# Nanobody design review: a gammaproteobacterial Impact N-terminal domain-containing protein

A lysine stood out on the target helix beneath this nanobody, offering both a long hydrocarbon stem and a positive charge beside two leucines and an asparagine. The target was an Impact N-terminal domain-containing protein from Gammaproteobacteria. All structures and binding effects described here were computed, not measured in a laboratory.

Target sequence: MAHYPIPAAAVEFAEEIKKSRFITLLAHTPGSEQARAFVQAVKAAHPQARHHCWAFVAGAPTDSQQLGFSDDGEPAGTAGKPILNCLLGSGVGELTAVVVRYYGGIRLGTGGLVRAYGNGVQQALKLLTTVEES

Starting nanobody: EVQLVESGGGLVQAGGSLRLSCAASGFTFDDAFNGWYRQAPGKQRVVVASISYDGITNYANSVKGRFTISRDNAKNTVYLQMNSLKPEDTAVYYCARVDIGDTSIGSSWGQGTQVTVSS

The two are predicted to dock like this:
Amino acid sequence: MAHYPIPAAAVEFAEEIKKSRFITLLAHTPGSEQARAFVQAVKAAHPQARHHCWAFVAGAPTDSQQLGFSDDGEPAGTAGKPILNCLLGSGVGELTAVVVRYYGGIRLGTGGLVRAYGNGVQQALKLLTTVEES
Amino acid sequence: EVQLVESGGGLVQAGGSLRLSCAASGFTFDDAFNGWYRQAPGKQRVVVASISYDGITNYANSVKGRFTISRDNAKNTVYLQMNSLKPEDTAVYYCARVDIGDTSIGSSWGQGTQVTVSS
């Protein structure tokens, strides 16, 4: 029987980069339906944010059929991909990350966005406690 | 579809080294996530090391300083150099590859290679 780490509690990490505020939220989401429901809940809680970028590993970390991501209006490849790569590297399953961005008026460029979204998820993952899936 | 072939496993004494290889055939993407996972009998399959498409590596705490993941994109091969091996490193080692496209995600797993570390 394959067991894997899953989130024990939700995590929030926020930072400001060039006057934009990035809020990274991690949650336990067993399955793609719950992952997408979490994304919608975050969008509803932050209706005035410019972007709600996300990725999930909604099953076992080894189950590639329950992966997903979105740039949510950021340039292609600048948000969802970096988020997903961080989640895959963590080895944690049943996990969704949503990064909410309130635009601050200073452009970051595509390289800056990749770094911003990746760093936020990495910092949030450092705060994440896990338990064994059971 | 990408197929992965692992090699380099075997029996080794504690303190020894092995180098695992994971050769990919089929599609060649630069935007691929690669990982090495291991599963000991009766235990969960866990990540050991990973390398992202932009070259950032991550390691499980239990292997930091002893294991190194690397990738040769020209050969479509990912390596896991395992040094200072311990009996607790005994497991079946699997490589995985996640190809991240614009609208789709593809993934592949190897069949696994046994690593046995004797005391």

Numbering is sequential along each chain and follows no antibody scheme. In the starting model, target Lys81 met binder Asp31 in CDR1, Tyr53 in CDR2 and Ile100 in CDR3, while binder Phe33 and Val98 covered target Leu88. Each candidate was made from the best design so far, called the template, and compared with it.

## N58D/V98L/S107L

Predicted binding was much weaker with N58D/V98L/S107L. In the template, binder Asn58 grazed target Gly89 and Gln122, Val98 rested on target Leu88, and Ser107 hydrogen-bonded to target Ser64. The candidate could not be placed reliably, so the effects of the new charge and the two larger side chains could not be separated.

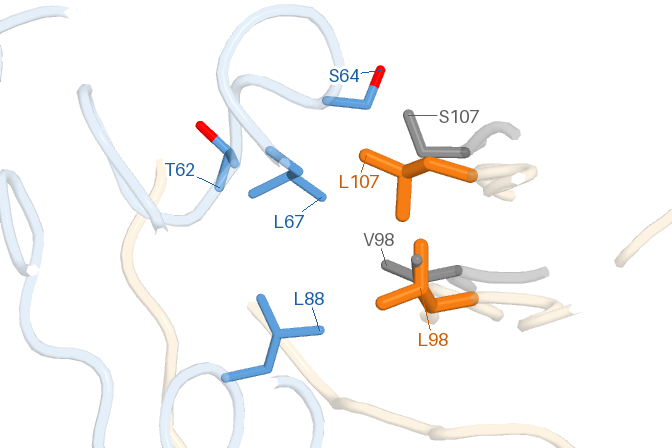
V98L and S107L near target Thr62, Ser64, Leu67 and Leu88, with old side chains in gray, new ones in orange and target residues in blue. In every panel, a dashed line is a polar contact in that particular model; the description keeps to bonds found in a majority of the models.

## F33Y

F33Y gave a poorer predicted binder. Binder Phe33 lay against target Leu88 and Gly89, where the lack of a glycine side chain lets a flat ring approach closely. The added hydroxyl may have been costly to bury there, though no dependable pose emerged to confirm this.

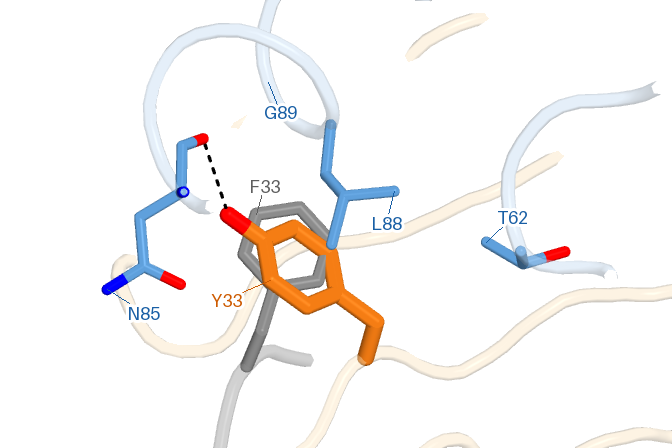
F33Y beside target Asn85, Leu88 and Gly89.

## F33W/D54E/V98L

The F33W/D54E/V98L candidate underperformed badly in silico. Binder Phe33 and Val98 had shared target Leu88, while Asp54 in CDR2 had no consistent partner. Enlarging two side chains around one leucine could have caused crowding, but the binding mode was uncertain and no single change could be blamed.

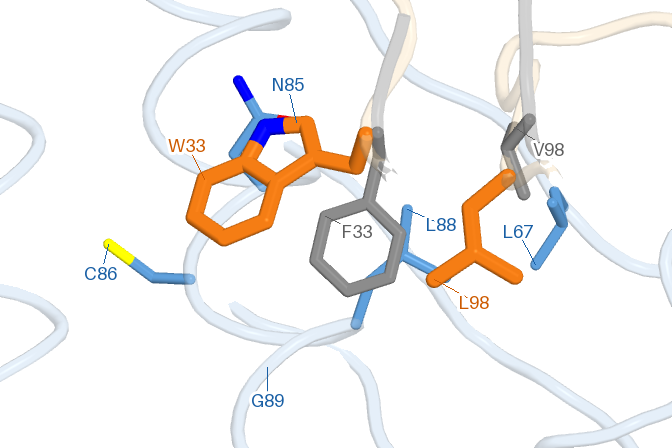
F33W and V98L overlaid on the template pose, near target Leu67, Asn85, Leu88 and Gly89.

## F33P/D102T/S107T

F33P/D102T/S107T was computed to be highly unfavorable. Proline removed the binder ring covering target Leu88 and Gly89 and constrained the backbone. The threonines replaced binder Asp102, which only brushed target Phe69, and Ser107, the partner of target Ser64. Ring loss was a plausible contributor, but no reliable complex was available to inspect.

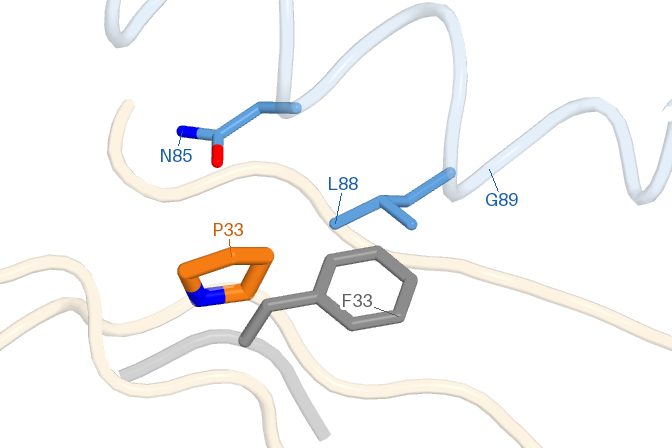
F33P with target Asn85, Leu88 and Gly89.

## F33L/S52N/Y53F

Combining F33L/S52N/Y53F was predicted to destabilize the complex severely. All three binder positions had lined the same stretch of target helix: Phe33 at Leu88 and Gly89, Ser52 at Asn85, and Tyr53 at Lys81 and Asn85. The candidate found no convincing placement, suggesting that even conservative changes could together spoil the fit.

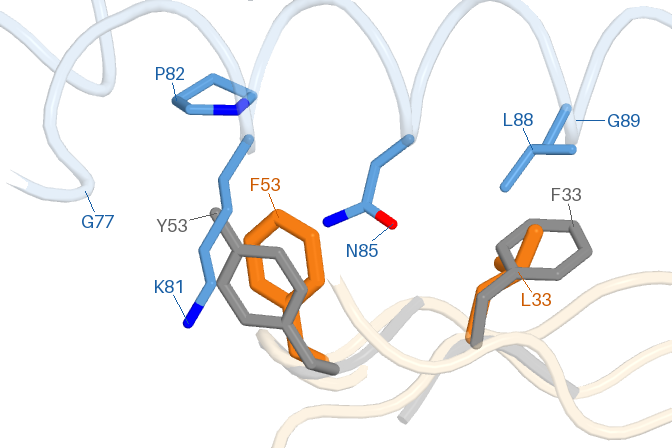
Y53F and F33L superimposed on the template pose, along target Lys81, Asn85, Leu88 and Gly89.

## S50K/S52W/V98T

S50K/S52W/V98T made a far poorer predicted binder. Binder Ser50 had skimmed target Gly89, and Ser52 had sat against target Asn85, so large replacements may have lacked room. Threonine also put a hydroxyl where binder Val98 had met the nonpolar target Leu88. Without a trustworthy pose, both explanations remained tentative.

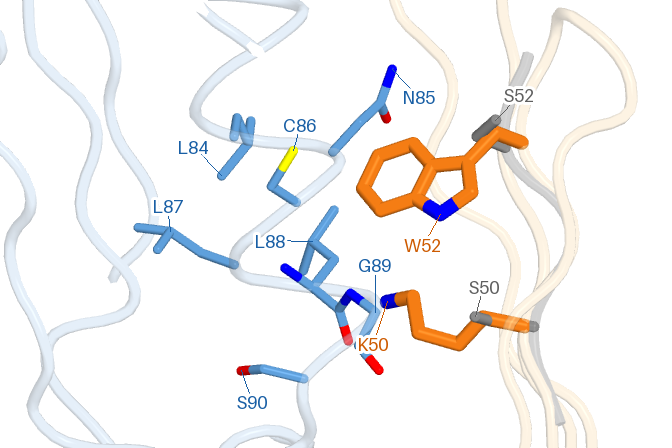
S52W and S50K placed on the template pose, near target Asn85, Leu88 and Gly89.

## D31K/Y53H/N58Y

Predicted binding weakened sharply with D31K/Y53H/N58Y. Binder Asp31 had formed a salt bridge with target Lys81, so reversing its charge could have introduced repulsion. The candidate also shrank binder Tyr53, beside target Lys81 and Asn85, and enlarged the marginally engaged Asn58. Its own contacts could not be established.

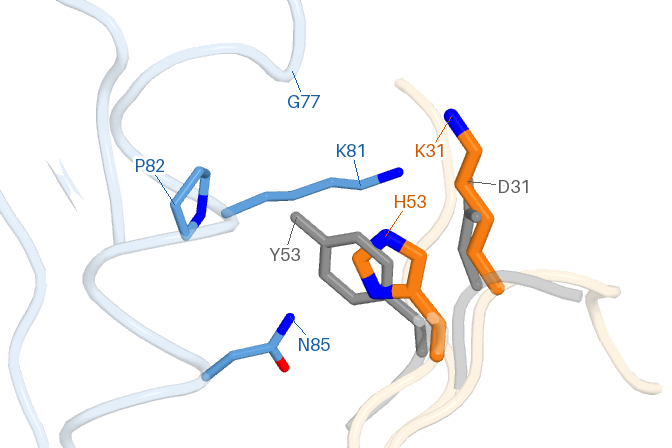
Y53H and D31K overlaid on the template pose, with target Gly77, Lys81, Pro82 and Asn85.

## Y53S

On its own, Y53S was computed to be strongly unfavorable. The binder tyrosine had leaned on target Lys81 and Asn85, and the serine version had no well-defined pose. An aromatic face can cover a lysine's hydrocarbon stem, and serine was probably too small to supply that surface.

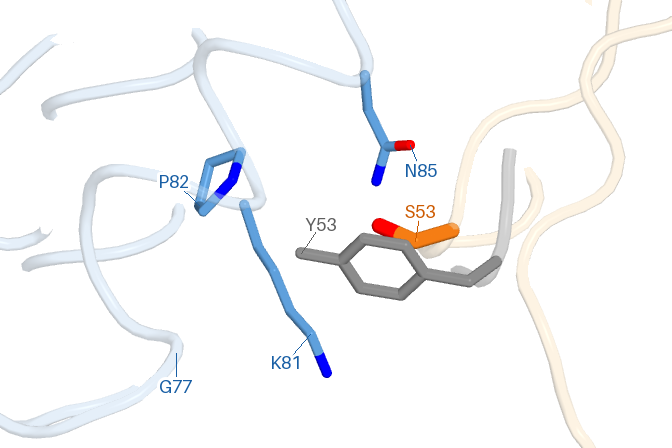
Y53S on the template pose, facing target Gly77, Lys81, Pro82 and Asn85.

## F33N/N58K/I100M

F33N/N58K/I100M underperformed by a wide margin in silico. A polar amide replaced the binder ring over target Leu88, and a positive charge appeared at peripheral position 58. Flexible methionine replaced binder Ile100, which had nestled among target Phe69, Lys81 and Leu84. Poorer nonpolar packing was a reasonable inference, although the complex was too uncertain to show it.

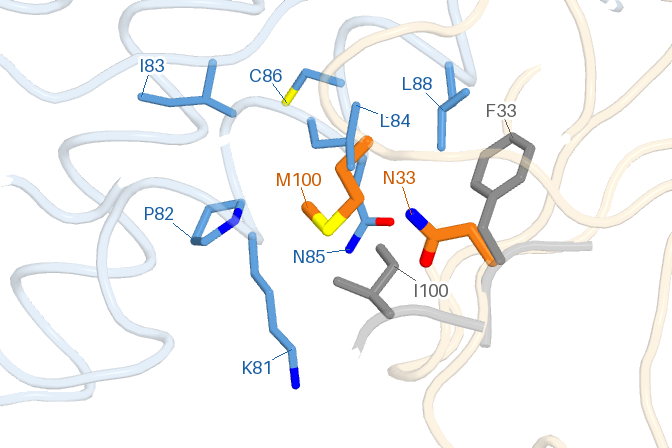
I100M and F33N superimposed on the template pose, near target Lys81, Leu84, Asn85 and Leu88.

## S52N

The single change S52N left predicted binding much weaker. Binder Ser52 had fitted against target Asn85, and the asparagine version could not be positioned with confidence. Space there was probably tight, which would also fit the earlier candidates carrying asparagine or tryptophan at this position.

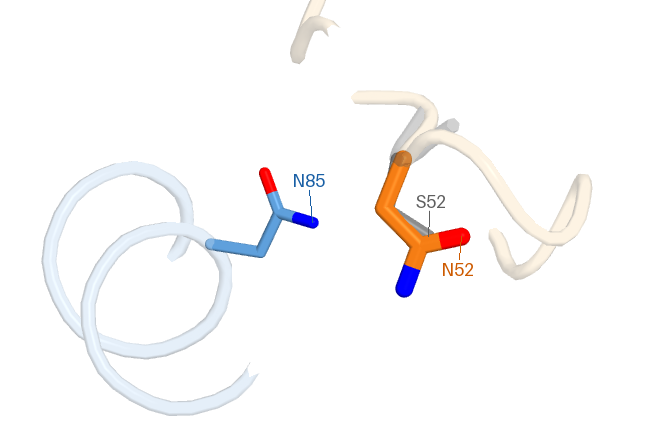
S52N laid onto the template pose beside target Asn85.

## I100E/G106K/S107L

I100E/G106K/S107L was predicted to stabilize the complex substantially. Binder Ile100 had contacted target Phe69, Lys81 and Leu84, with a backbone hydrogen bond to the lysine. Glu100 still lay against Phe69 and Lys81 and now formed a salt bridge with the latter. Binder position 107 traded its hydrogen bond to target Ser64 for leucine packing against target Thr62, while Lys106, like the glycine before it, had no lasting contact.

Elsewhere, binder Phe33 reached target Asn85, Tyr37 reached target Thr62, and Asp54 reached target Val114, while Tyr53 eased away from Asn85. Charge pairing was an attractive explanation, but this candidate did not isolate it. All three changes were carried forward in the new template.

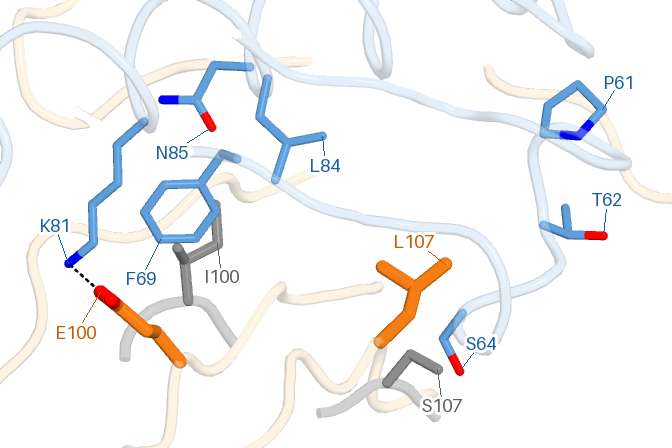
I100E and S107L with target Thr62, Ser64, Phe69, Lys81 and Leu84.

## F33P/S50F/Y53N

Against that template, F33P/S50F/Y53N was a much poorer predicted binder. Neither Pro33 nor Asn53 held on to the target, and binder Phe50, formerly a serine skimming target Gly89, took over Phe33's contacts with target Asn85, Leu88 and Gly89. The nanobody shifted, bringing its Val47 onto Gly89 and costing Glu100 its packing against target Lys81. A ring supplied from another position apparently could not make up for what was removed.

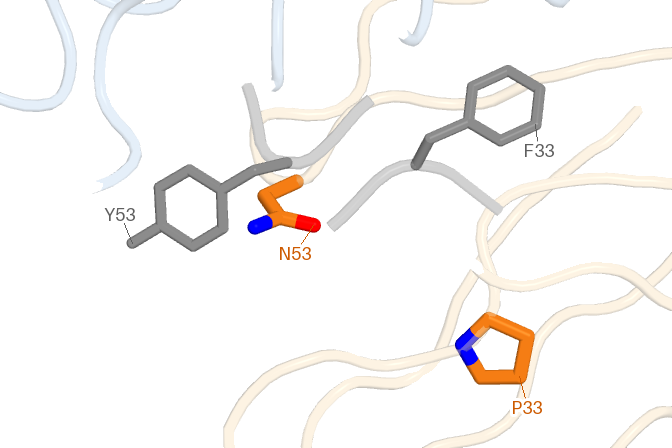
F33P and Y53N, with the template binder laid onto the candidate's pose and no target residue near enough to draw.

## V98L

V98L alone outperformed the template in silico. Binder Val98 had contacted only target Leu88, whereas the longer leucine spanned target Leu84 and Leu88, probably filling this nonpolar patch more completely. Binder Leu107 also gained a backbone hydrogen bond to target Ser64. The change joined the template. The two earlier losses involving V98L therefore likely reflected its companion changes or the different CDR3 around it.

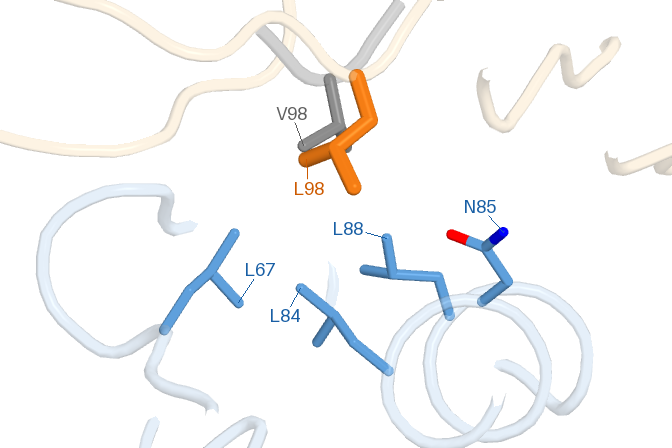
V98L among target Leu67, Leu84, Asn85 and Leu88.

## F33P

Tested by itself, F33P was computed to be very unfavorable. Binder Phe33 had covered target Asn85, Leu88 and Gly89, and with proline no credible pose remained. This change was thus enough for a large loss, presumably through the missing ring, the restricted backbone or both.

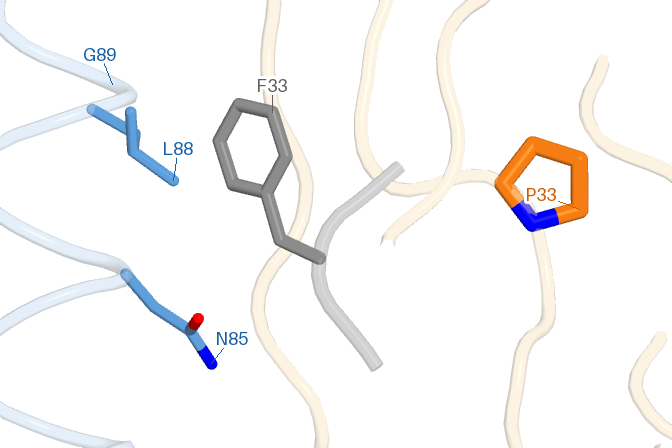
F33P overlaid on the template pose at target Asn85, Leu88 and Gly89.

## Y53S/L98V/E100I

Y53S/L98V/E100I was predicted to destabilize the complex greatly. In the current template, binder Tyr53 hydrogen-bonded to the backbone of target Gly77 and lay against target Lys81, Pro82 and Val114. Serine kept none of this. Binder Val98 lost target Leu84, and Ile100 exchanged the salt bridge for its original packing and backbone hydrogen bond.

Binder Ile105 picked up target Leu84, and Leu107 rested against target Ser64 instead of hydrogen-bonding to it. These new contacts evidently did not compensate, though the cost of each change was unresolved.

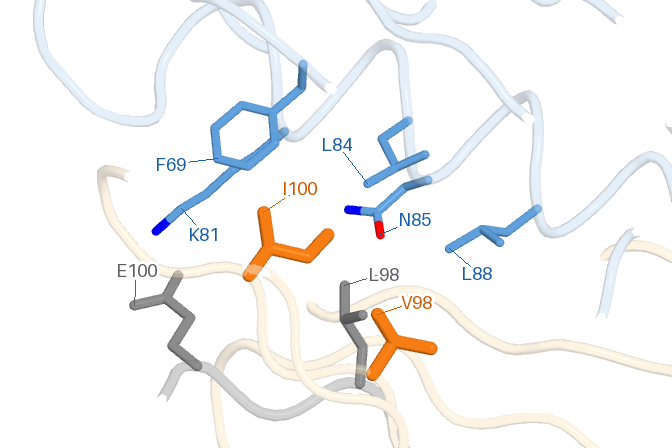
E100I and L98V near target Phe69, Lys81, Leu84 and Leu88, with the template binder laid onto the candidate's pose.

## E100Y

With E100Y, predicted binding was far weaker. Binder Tyr100 packed against target Phe69 and Lys81 and hydrogen-bonded to target Asn85, but the salt bridge was gone, as was the backbone hydrogen bond between binder Leu107 and target Ser64. Together with the isoleucine results, this suggested that a negative charge was worth more here than extra neutral contacts.

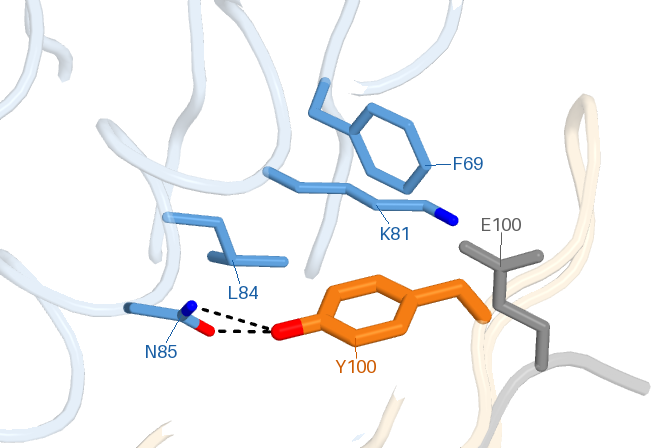
E100Y beside target Phe69, Lys81, Leu84 and Asn85.

## The resulting design: V98L/I100E/G106K/S107L

The best design overall carried V98L/I100E/G106K/S107L, all in CDR3. It was a far better predicted binder than the starting nanobody, although its modelled interface was only moderately confident.

Final nanobody: EVQLVESGGGLVQAGGSLRLSCAASGFTFDDAFNGWYRQAPGKQRVVVASISYDGITNYANSVKGRFTISRDNAKNTVYLQMNSLKPEDTAVYYCARLDEGDTSIKLSWGQGTQVTVSS

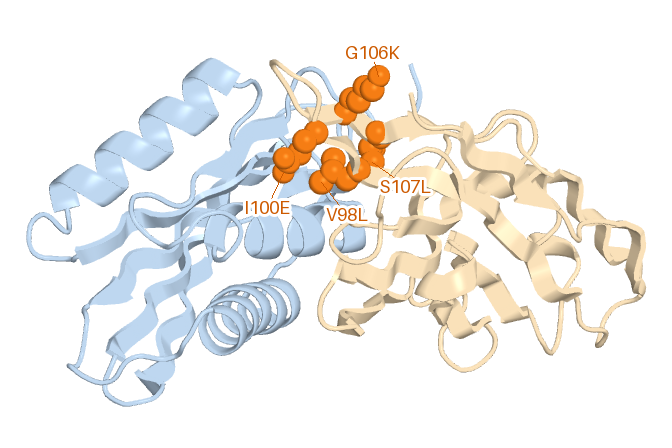
The whole final complex, with the target in pale blue, the binder in pale orange and side chains that differ from the start as orange spheres.

## What this target wants from a binder

The predictions favored an acidic partner for target Lys81 and closely fitted nonpolar cover for target Leu84, Leu88 and Gly89. On the binder, that meant glutamate at 100, leucine rather than valine at 98, and phenylalanine at 33. They also favored a small serine at binder position 52 against target Asn85, and tyrosine at 53, where it could lie along target Lys81 and Pro82 and hydrogen-bond to the Gly77 backbone.

Around this core, binder Tyr37, Leu107 and Trp109 gathered on target Thr62, Ile105 covered target Leu67 and Phe69, and Gln44 met target His3 and Tyr4. Their individual worth was untested, as was that of binder Lys106, which arrived together with Leu107 and Glu100.

The predictions argued against enlarging binder Ser52, shrinking Tyr53 or trading the charge of Glu100 for more packing. Every candidate that replaced Phe33 also underperformed in silico, even when the only difference was an added hydroxyl.